Interviewer: The target is a thioredoxin-dependent peroxiredoxin from Devosia: MTQLKIGDIAPDFTLPRDDGSTVTLSALRGQPVVIFFYPEDDSGGCTDENREFSELAADFANRDAALIGISPDDLDKHRKFRAKYGLTVPLVADPEHKAIAGFGLWQLKKLYGREFMGLVRTSFIIGADGRVAAIVRATRIKGHAAKMLEALDGVLSGGAGKARKGGSR

The starting nanobody, numbered sequentially, is: QVQLVESGGGLVRPGGSLRLSCAASGSISSFNGMGWYRQAPGKQRELVARITRSGRIVYADSVKGRFTISRDNAKNAVYLQMNSLKPEDTAVYYCNAVYLAPGLDTYWGQGTQVTVSS

Computed backbone of the complex, before any changes:
Amino acid sequence: MTQLKIGDIAPDFTLPRDDGSTVTLSALRGQPVVIFFYPEDDSGGCTDENREFSELAADFANRDAALIGISPDDLDKHRKFRAKYGLTVPLVADPEHKAIAGFGLWQLKKLYGREFMGLVRTSFIIGADGRVAAIVRATRIKGHAAKMLEALDGVLSGGAGKARKGGSR
Amino acid sequence: QVQLVESGGGLVRPGGSLRLSCAASGSISSFNGMGWYRQAPGKQRELVARITRSGRIVYADSVKGRFTISRDNAKNAVYLQMNSLKPEDTAVYYCNAVYLAPGLDTYWGQGTQVTVSS
């Protein structure tokens, strides 16, 4: 199980989303992709995170960045979650942990003598070239979406000059 | 329902040029990104070039300096000028468009064949 680093090519995936379509990461080349991985729909922290990302969805789009949330919940749970809270962010179902494991987020956790497998809550910015441009552990839920928007601005300013409209590398 | 139609493919000798066009049935100014992918036999579809609504342009390394993407909102079209063509540029070229908010929608054309051969 390999930890992703800045500069690595992100593992590709094709996964269903809550509107009945699929998301293929490699089909989103040429623009940044912001992915937030979260453990469970309709839990307190995860709900707040998804609301905050939904509130900022237009700001991500104004920077030409795709924004998607990925969890192990199935499509039915995603649809209910969207409807209950009026979410606007795309919700991608990964019940078999294909993307979660590929991104290195399905890890053995130890807590007070107990061992279990769990998702490490982490967000990524995948650059226009398909390479990991940022990795942000979500240690605090409140403000995490805004933090990702700031990280995106940092990626975009570091990857392009004023007159240059195409990333290097 | 958006439809993308490619044109301009064909057979060309190495060193030649082609200009691909992608016409959209809906307004291209509403998409957050438009571009070109290509797929050679037995290979994965790969990005060639993309231009975003904000005007950011990305090229695959293999085509930088040889290909130019442009957008004409008035003609509702995206173009790919391909110069100094090489045999390895042989592929089906697909127009692609992305709408990012609200949601995430992707659209593909049917493809146009480009063949670079002696």

Designer: Every structure and outcome here comes from computational prediction, with nothing measured in a lab.

Interviewer: The first mutant combines T52K and S54K in the binder's CDR2, where both original residues hydrogen-bond to the target's D64. Before I order it, does it hurt predicted binding?

Designer: Yes, it suffers badly, and no reliable binding mode emerges. Lysine complements aspartate in charge, but these long side chains probably cannot reproduce the close fit of the small hydroxyl-bearing ones.

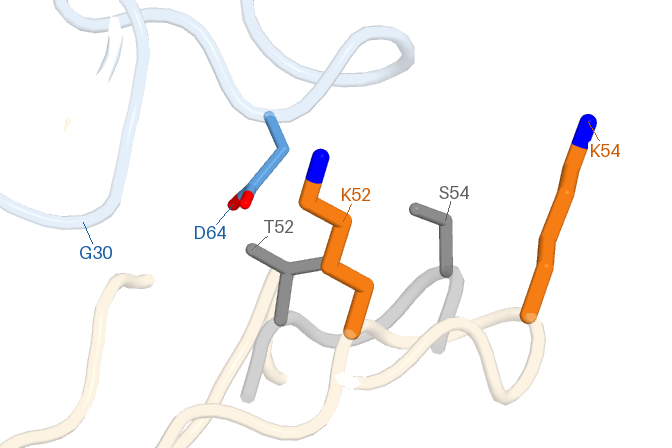
T52K and S54K near target G30 and D64, with old side chains gray, new ones orange and target residues blue. Here and below, any dashes link polar atoms that lie close in one sampled model; some don't hold up in repeat predictions, and the text doesn't count them.

Interviewer: D105R, in CDR3, replaces an aspartate close to the target's D19. Where does it land relative to the incumbent, our best design so far?

Designer: Above it, by prediction, so it becomes the incumbent. The arginine only grazes the target's R17 in this model, which suggests the gain comes from removing repulsion between negative charges.

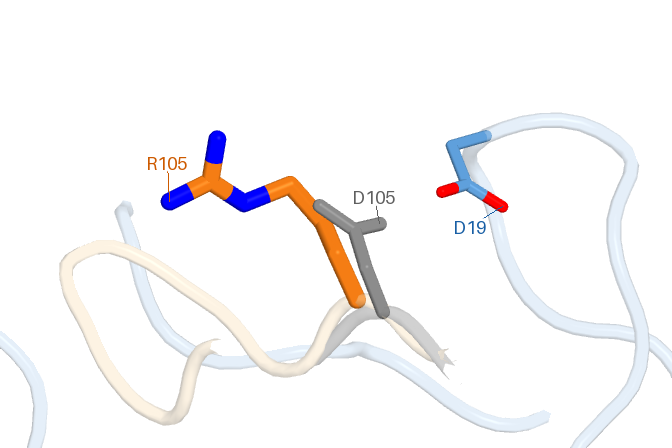
D105R beside target D19.

Interviewer: Next come R50K and T106S. In CDR2, R50 hydrogen-bonds to the backbone of target R29 and rests against G30 and Q31, while T106 in CDR3 brushes target L28. Would this mutant be expected to bind less well?

Designer: Yes, less well. Lysine keeps the hydrogen bond and G30 but loses Q31, and serine makes no lasting contact. Arginine's broad, flat tip may cover this loop better, though either mutation could be responsible.

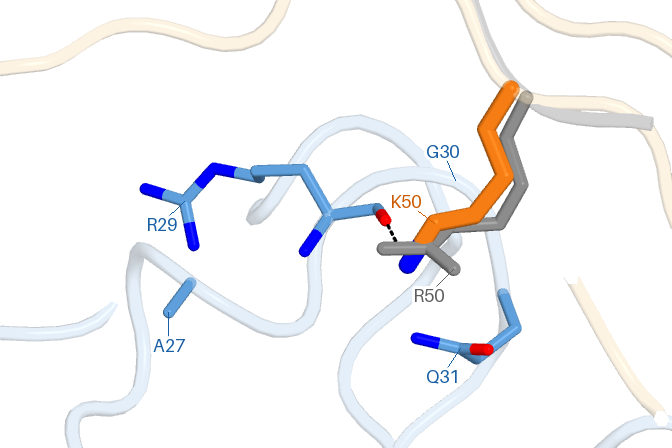
R50K with target A27, R29, G30 and Q31.

Interviewer: Suppose the incumbent acquires R56E and L100F. R56 in CDR2 forms a salt bridge with target D64, and L100 in CDR3 lies against target A61, D64, A65 and A66. Which way would predicted binding move?

Designer: Sharply downward. Phenylalanine keeps the leucine's partners and adds Q31, but glutamate loses hold of the target. Swapping a salt bridge for a negative charge near D64 is a plausible cause, and the ring may also fit poorly.

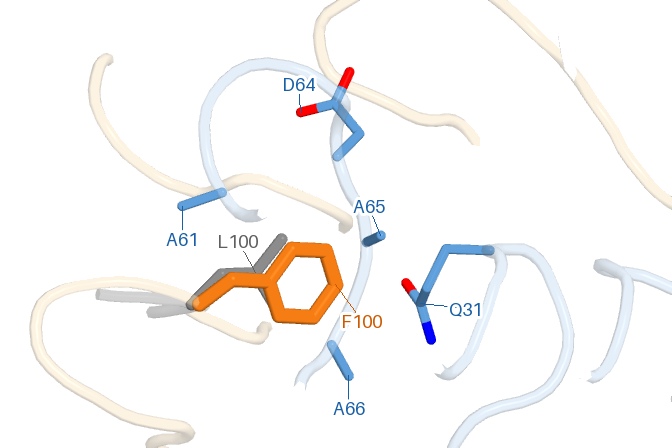
L100F among target Q31, A61, D64, A65 and A66.

Interviewer: I'm tempted to drop R50T with G55N. R50 holds the target's R29 to Q31 loop, while G55, also in CDR2, has no stable contact. Would I miss a better predicted binder?

Designer: No, drop it; predicted binding declines. Threonine touches only G30, apparently too short to reach the R29 backbone. Asparagine gains no partner, and the binder's R56 loses its salt bridge with D64.

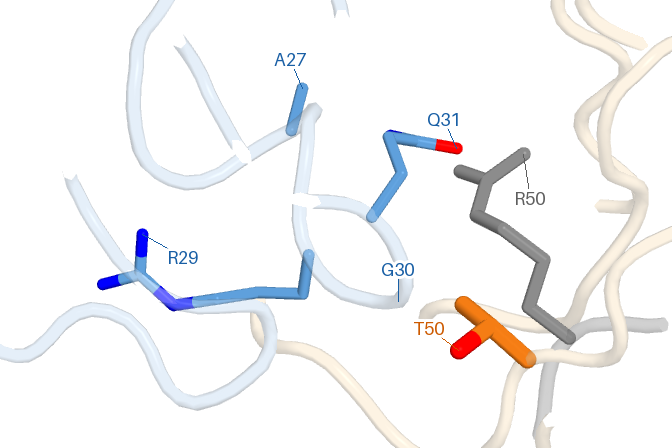
R50T with target A27, R29, G30 and Q31.

Interviewer: Now N32S and L104R. In the incumbent, N32 in CDR1 just skims target A61 and D64. L104 in CDR3 leans on target L28 and hydrogen-bonds through its backbone to R17. Does the pair hurt predicted binding?

Designer: Yes, severely, and the model cannot place the binder with confidence. Arginine would bring charge to a greasy spot near the target's own R17, a likely problem, although N32S may contribute.

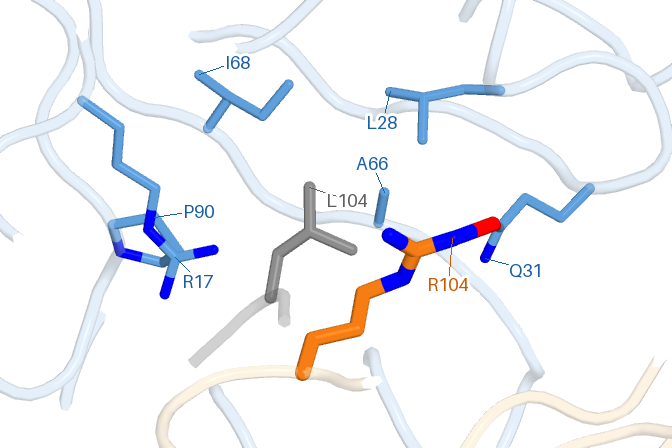
L104R near target R17, L28, A66, I68 and P90.

Interviewer: S54A and L104D change a serine now only lightly touching target D64, and that same leucine against target L28. Where does this mutant land?

Designer: Far below the incumbent in the prediction, with no trustworthy pose. Opposite charges at binder position 104 have now fared alike, which suggests it needs a hydrophobic side chain, though each came with another mutation.

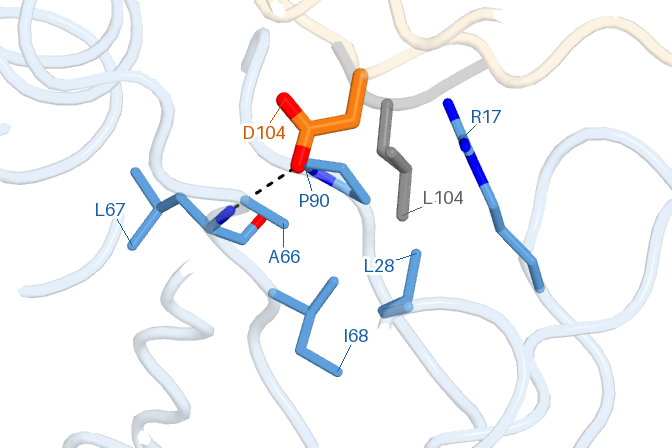
L104D near target R17, L28, A66, I68 and P90.

Interviewer: I57T and V58N both sit in CDR2. I57 has no consistent target contact, and V58 rests on target G30. Would the modelled binding be weaker?

Designer: Yes, weaker. Threonine stays off the target, and asparagine still meets G30. The contacts don't explain the loss, though a polar amide may suit that surface less than valine does.

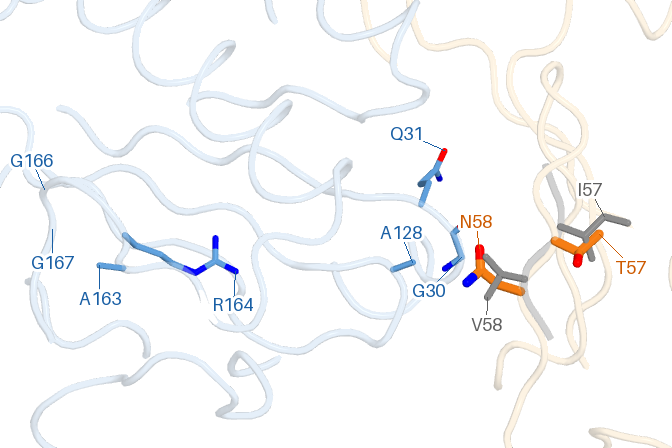
V58N and I57T near target G30, Q31 and A128.

Interviewer: Say the incumbent takes V98I and P102A in CDR3. V98 grazes target Q31, and P102 sits against target T88. Which direction would binding go?

Designer: Upward, most likely, and both mutations carry forward. Isoleucine nestles against target L28 and Q31, while alanine gives up T88. The binder's N32 also settles against D64, hydrogen-bonding to it and to the A61 backbone. The extra carbon may fill a gap, or losing proline may let the loop seat better.

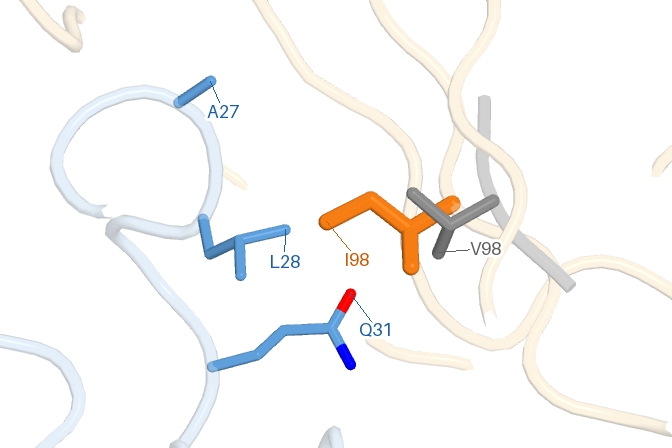
V98I with target A27, L28 and Q31.

Interviewer: I might skip N96W with G103L, both in CDR3. N96 makes glancing contact with target A27, and G103 with target T88 and P90. Would I be missing a predicted improvement?

Designer: No, predicted binding falls steeply, with no convincing complex. Both replacements are much larger, so crowding seems likely, and the loop may need glycine's flexibility.

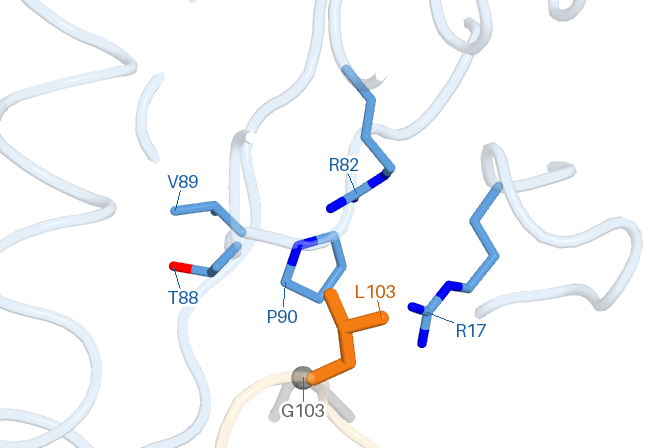
G103L near target R17, T88, V89 and P90.

Interviewer: Take R56I with L104D. R56 now just reaches target L156, while L104 lies on target V23 and L28 and keeps its backbone bond to R17. Does this hurt the prediction?

Designer: Yes, heavily; again the binder finds no dependable position. L104D has now lost with different partners, strengthening the inference that charge is unwelcome on this hydrophobic patch.

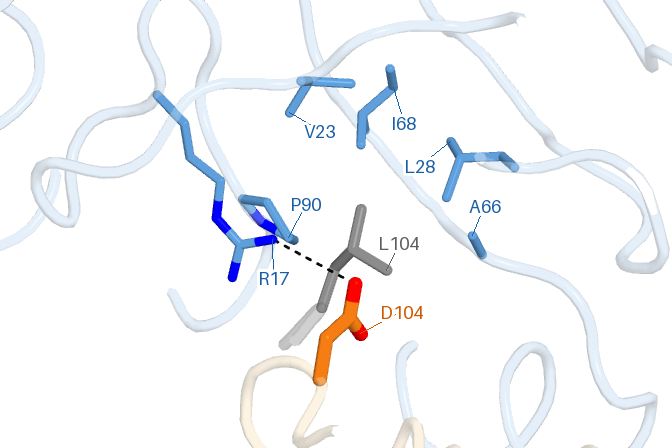
L104D near target R17, V23, L28 and I68.

Interviewer: How do S54M and V58F compare with the incumbent? S54 currently hydrogen-bonds to target D64 through both backbone and side chain, and V58 touches target G30.

Designer: They are predicted to land above it, and both are kept. Methionine retains the backbone bond and lies against target R63, while the binder's T52 gains a hydrogen bond to D64. Phenylalanine spans target G30, A128 and D129. Broader packing probably helps, though the credit cannot be divided.

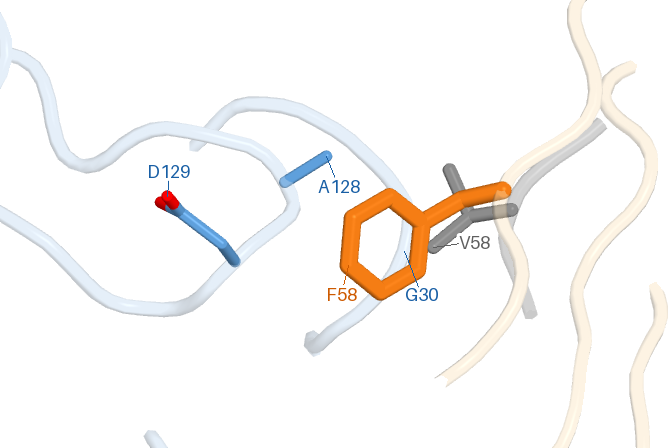
V58F with target G30, A128 and D129.

Interviewer: Consider N32E and L100W. N32 now hydrogen-bonds with target Q31, A61 and D64, and L100 still covers target A61 and D64 through A66. Would this be expected to bind less well?

Designer: Yes, much less well. Glutamate loses the asparagine's network, plausibly repelled by D64. Tryptophan adds Q31, but the binder's R50 and T52 lose it, and M54 shifts from R63 to D64. A restored salt bridge from R56 to D64 and a new L104 contact with target P90 don't compensate.

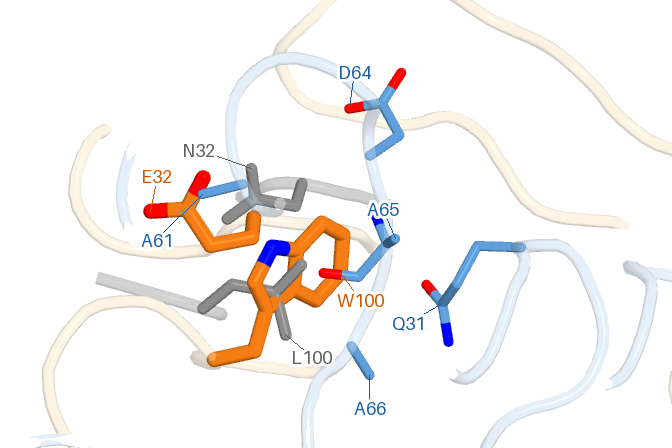
L100W and N32E with target Q31, A61, D64, A65 and A66.

Interviewer: What if the incumbent acquires R50L and L100F? R50 now hydrogen-bonds to the target backbone at A27 and R29, and L100 occupies the same patch as before.

Designer: Binding most likely moves down. Leucine touches G30 and Q31 but cannot make those hydrogen bonds. Phenylalanine again reaches Q31, while the binder's I98 loses L28 and Q31, and its Y37 loses a backbone bond to target S26. The ring may be displacing its neighbours.

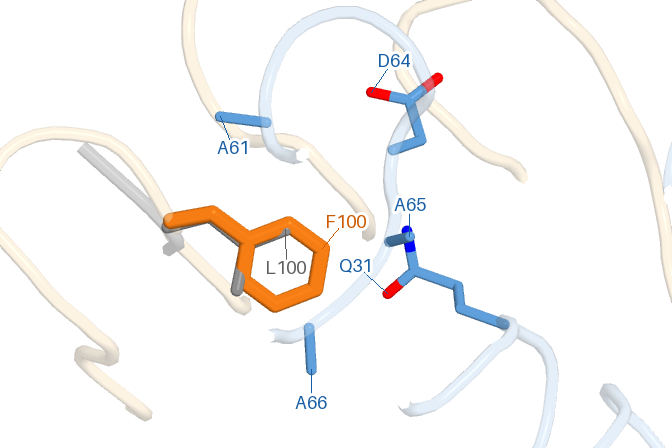
L100F among target Q31, A61, D64, A65 and A66.

Interviewer: I'm inclined to leave out R56W with G103R. R56 rests on target L156 and hydrogen-bonds to its backbone, and G103 skims target T88 and P90. Would I lose a better predicted binder?

Designer: No, predicted binding drops. Tryptophan trades L156 for A163, R164 and K165 in the target's tail, and arginine merely brushes target R17. The binder's N32, T52 and I98 all lose interactions with Q31, so contact with a probably flexible tail seems a poor exchange.

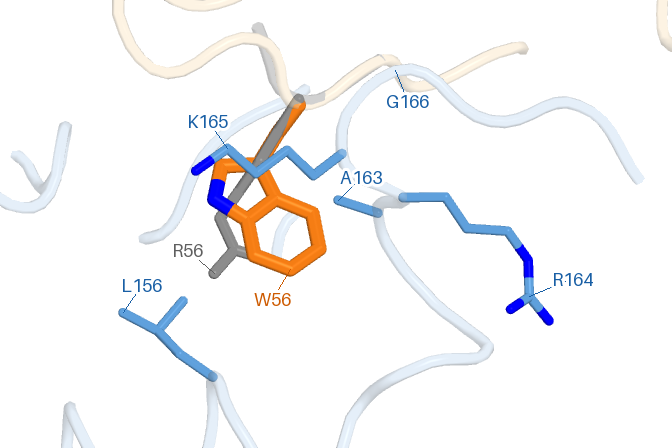
R56W near target L156, A163, R164 and K165.

Interviewer: And T52F with R56F? T52 fits against target Q31 and D64, hydrogen-bonding to the latter, and R56 holds target L156. Would predicted binding suffer?

Designer: Yes, greatly, and no credible docked structure remains. Neither ring can supply the lost hydrogen bonds, and position 52 may have too little room, as the lysine mutant also suggested.

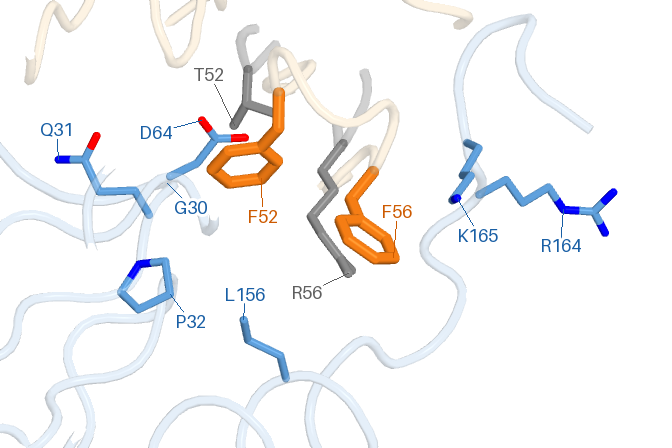
T52F and R56F near target Q31, D64 and L156.

Interviewer: Which design comes out best overall?

Designer: The one carrying S54M, V58F, V98I, P102A and D105R. It is predicted to bind far better than the start, with a confidently modelled interface in which R105 now forms a salt bridge with target D19.

Its sequence is: QVQLVESGGGLVRPGGSLRLSCAASGSISSFNGMGWYRQAPGKQRELVARITRMGRIFYADSVKGRFTISRDNAKNAVYLQMNSLKPEDTAVYYCNAIYLAAGLRTYWGQGTQVTVSS

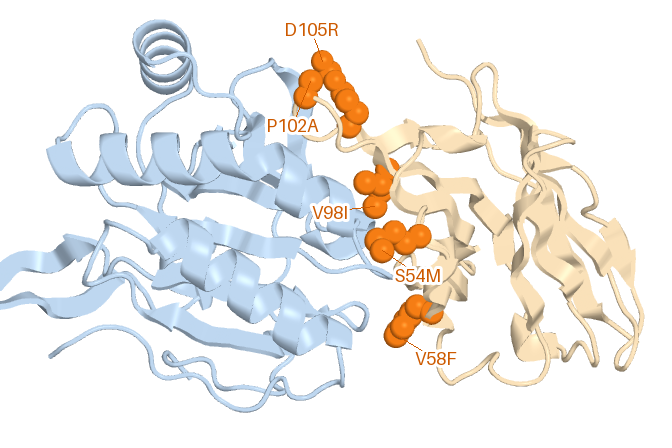
The final complex, with the target pale blue, the binder pale orange and side chains that differ from the start as orange spheres.

Interviewer: So what does this target want from a binder?

Designer: Around target D64, the predictions favor compact hydrogen-bonding side chains, as in binder N32 and T52, supported by the backbone at 53 and 54. Along the target's S26 to Q31 loop, they favor hydrogen bonds to its backbone from binder Y37 and R50, with framework L47 and W108 packing alongside.

They also favor aliphatic side chains at binder positions 98 and 104 against target L28, and leucine at 100 against A61 through A66. There appears to be room for methionine at 54 and an aromatic ring at 58, while arginine at 105 complements target D19.

They argue against charge at 104, acidic residues near target D19 or D64, bulk at 52, 96, 100 or 103, and replacing R50 or R56. Only D105R appears alone, so the other preferences are inferred from paired mutations.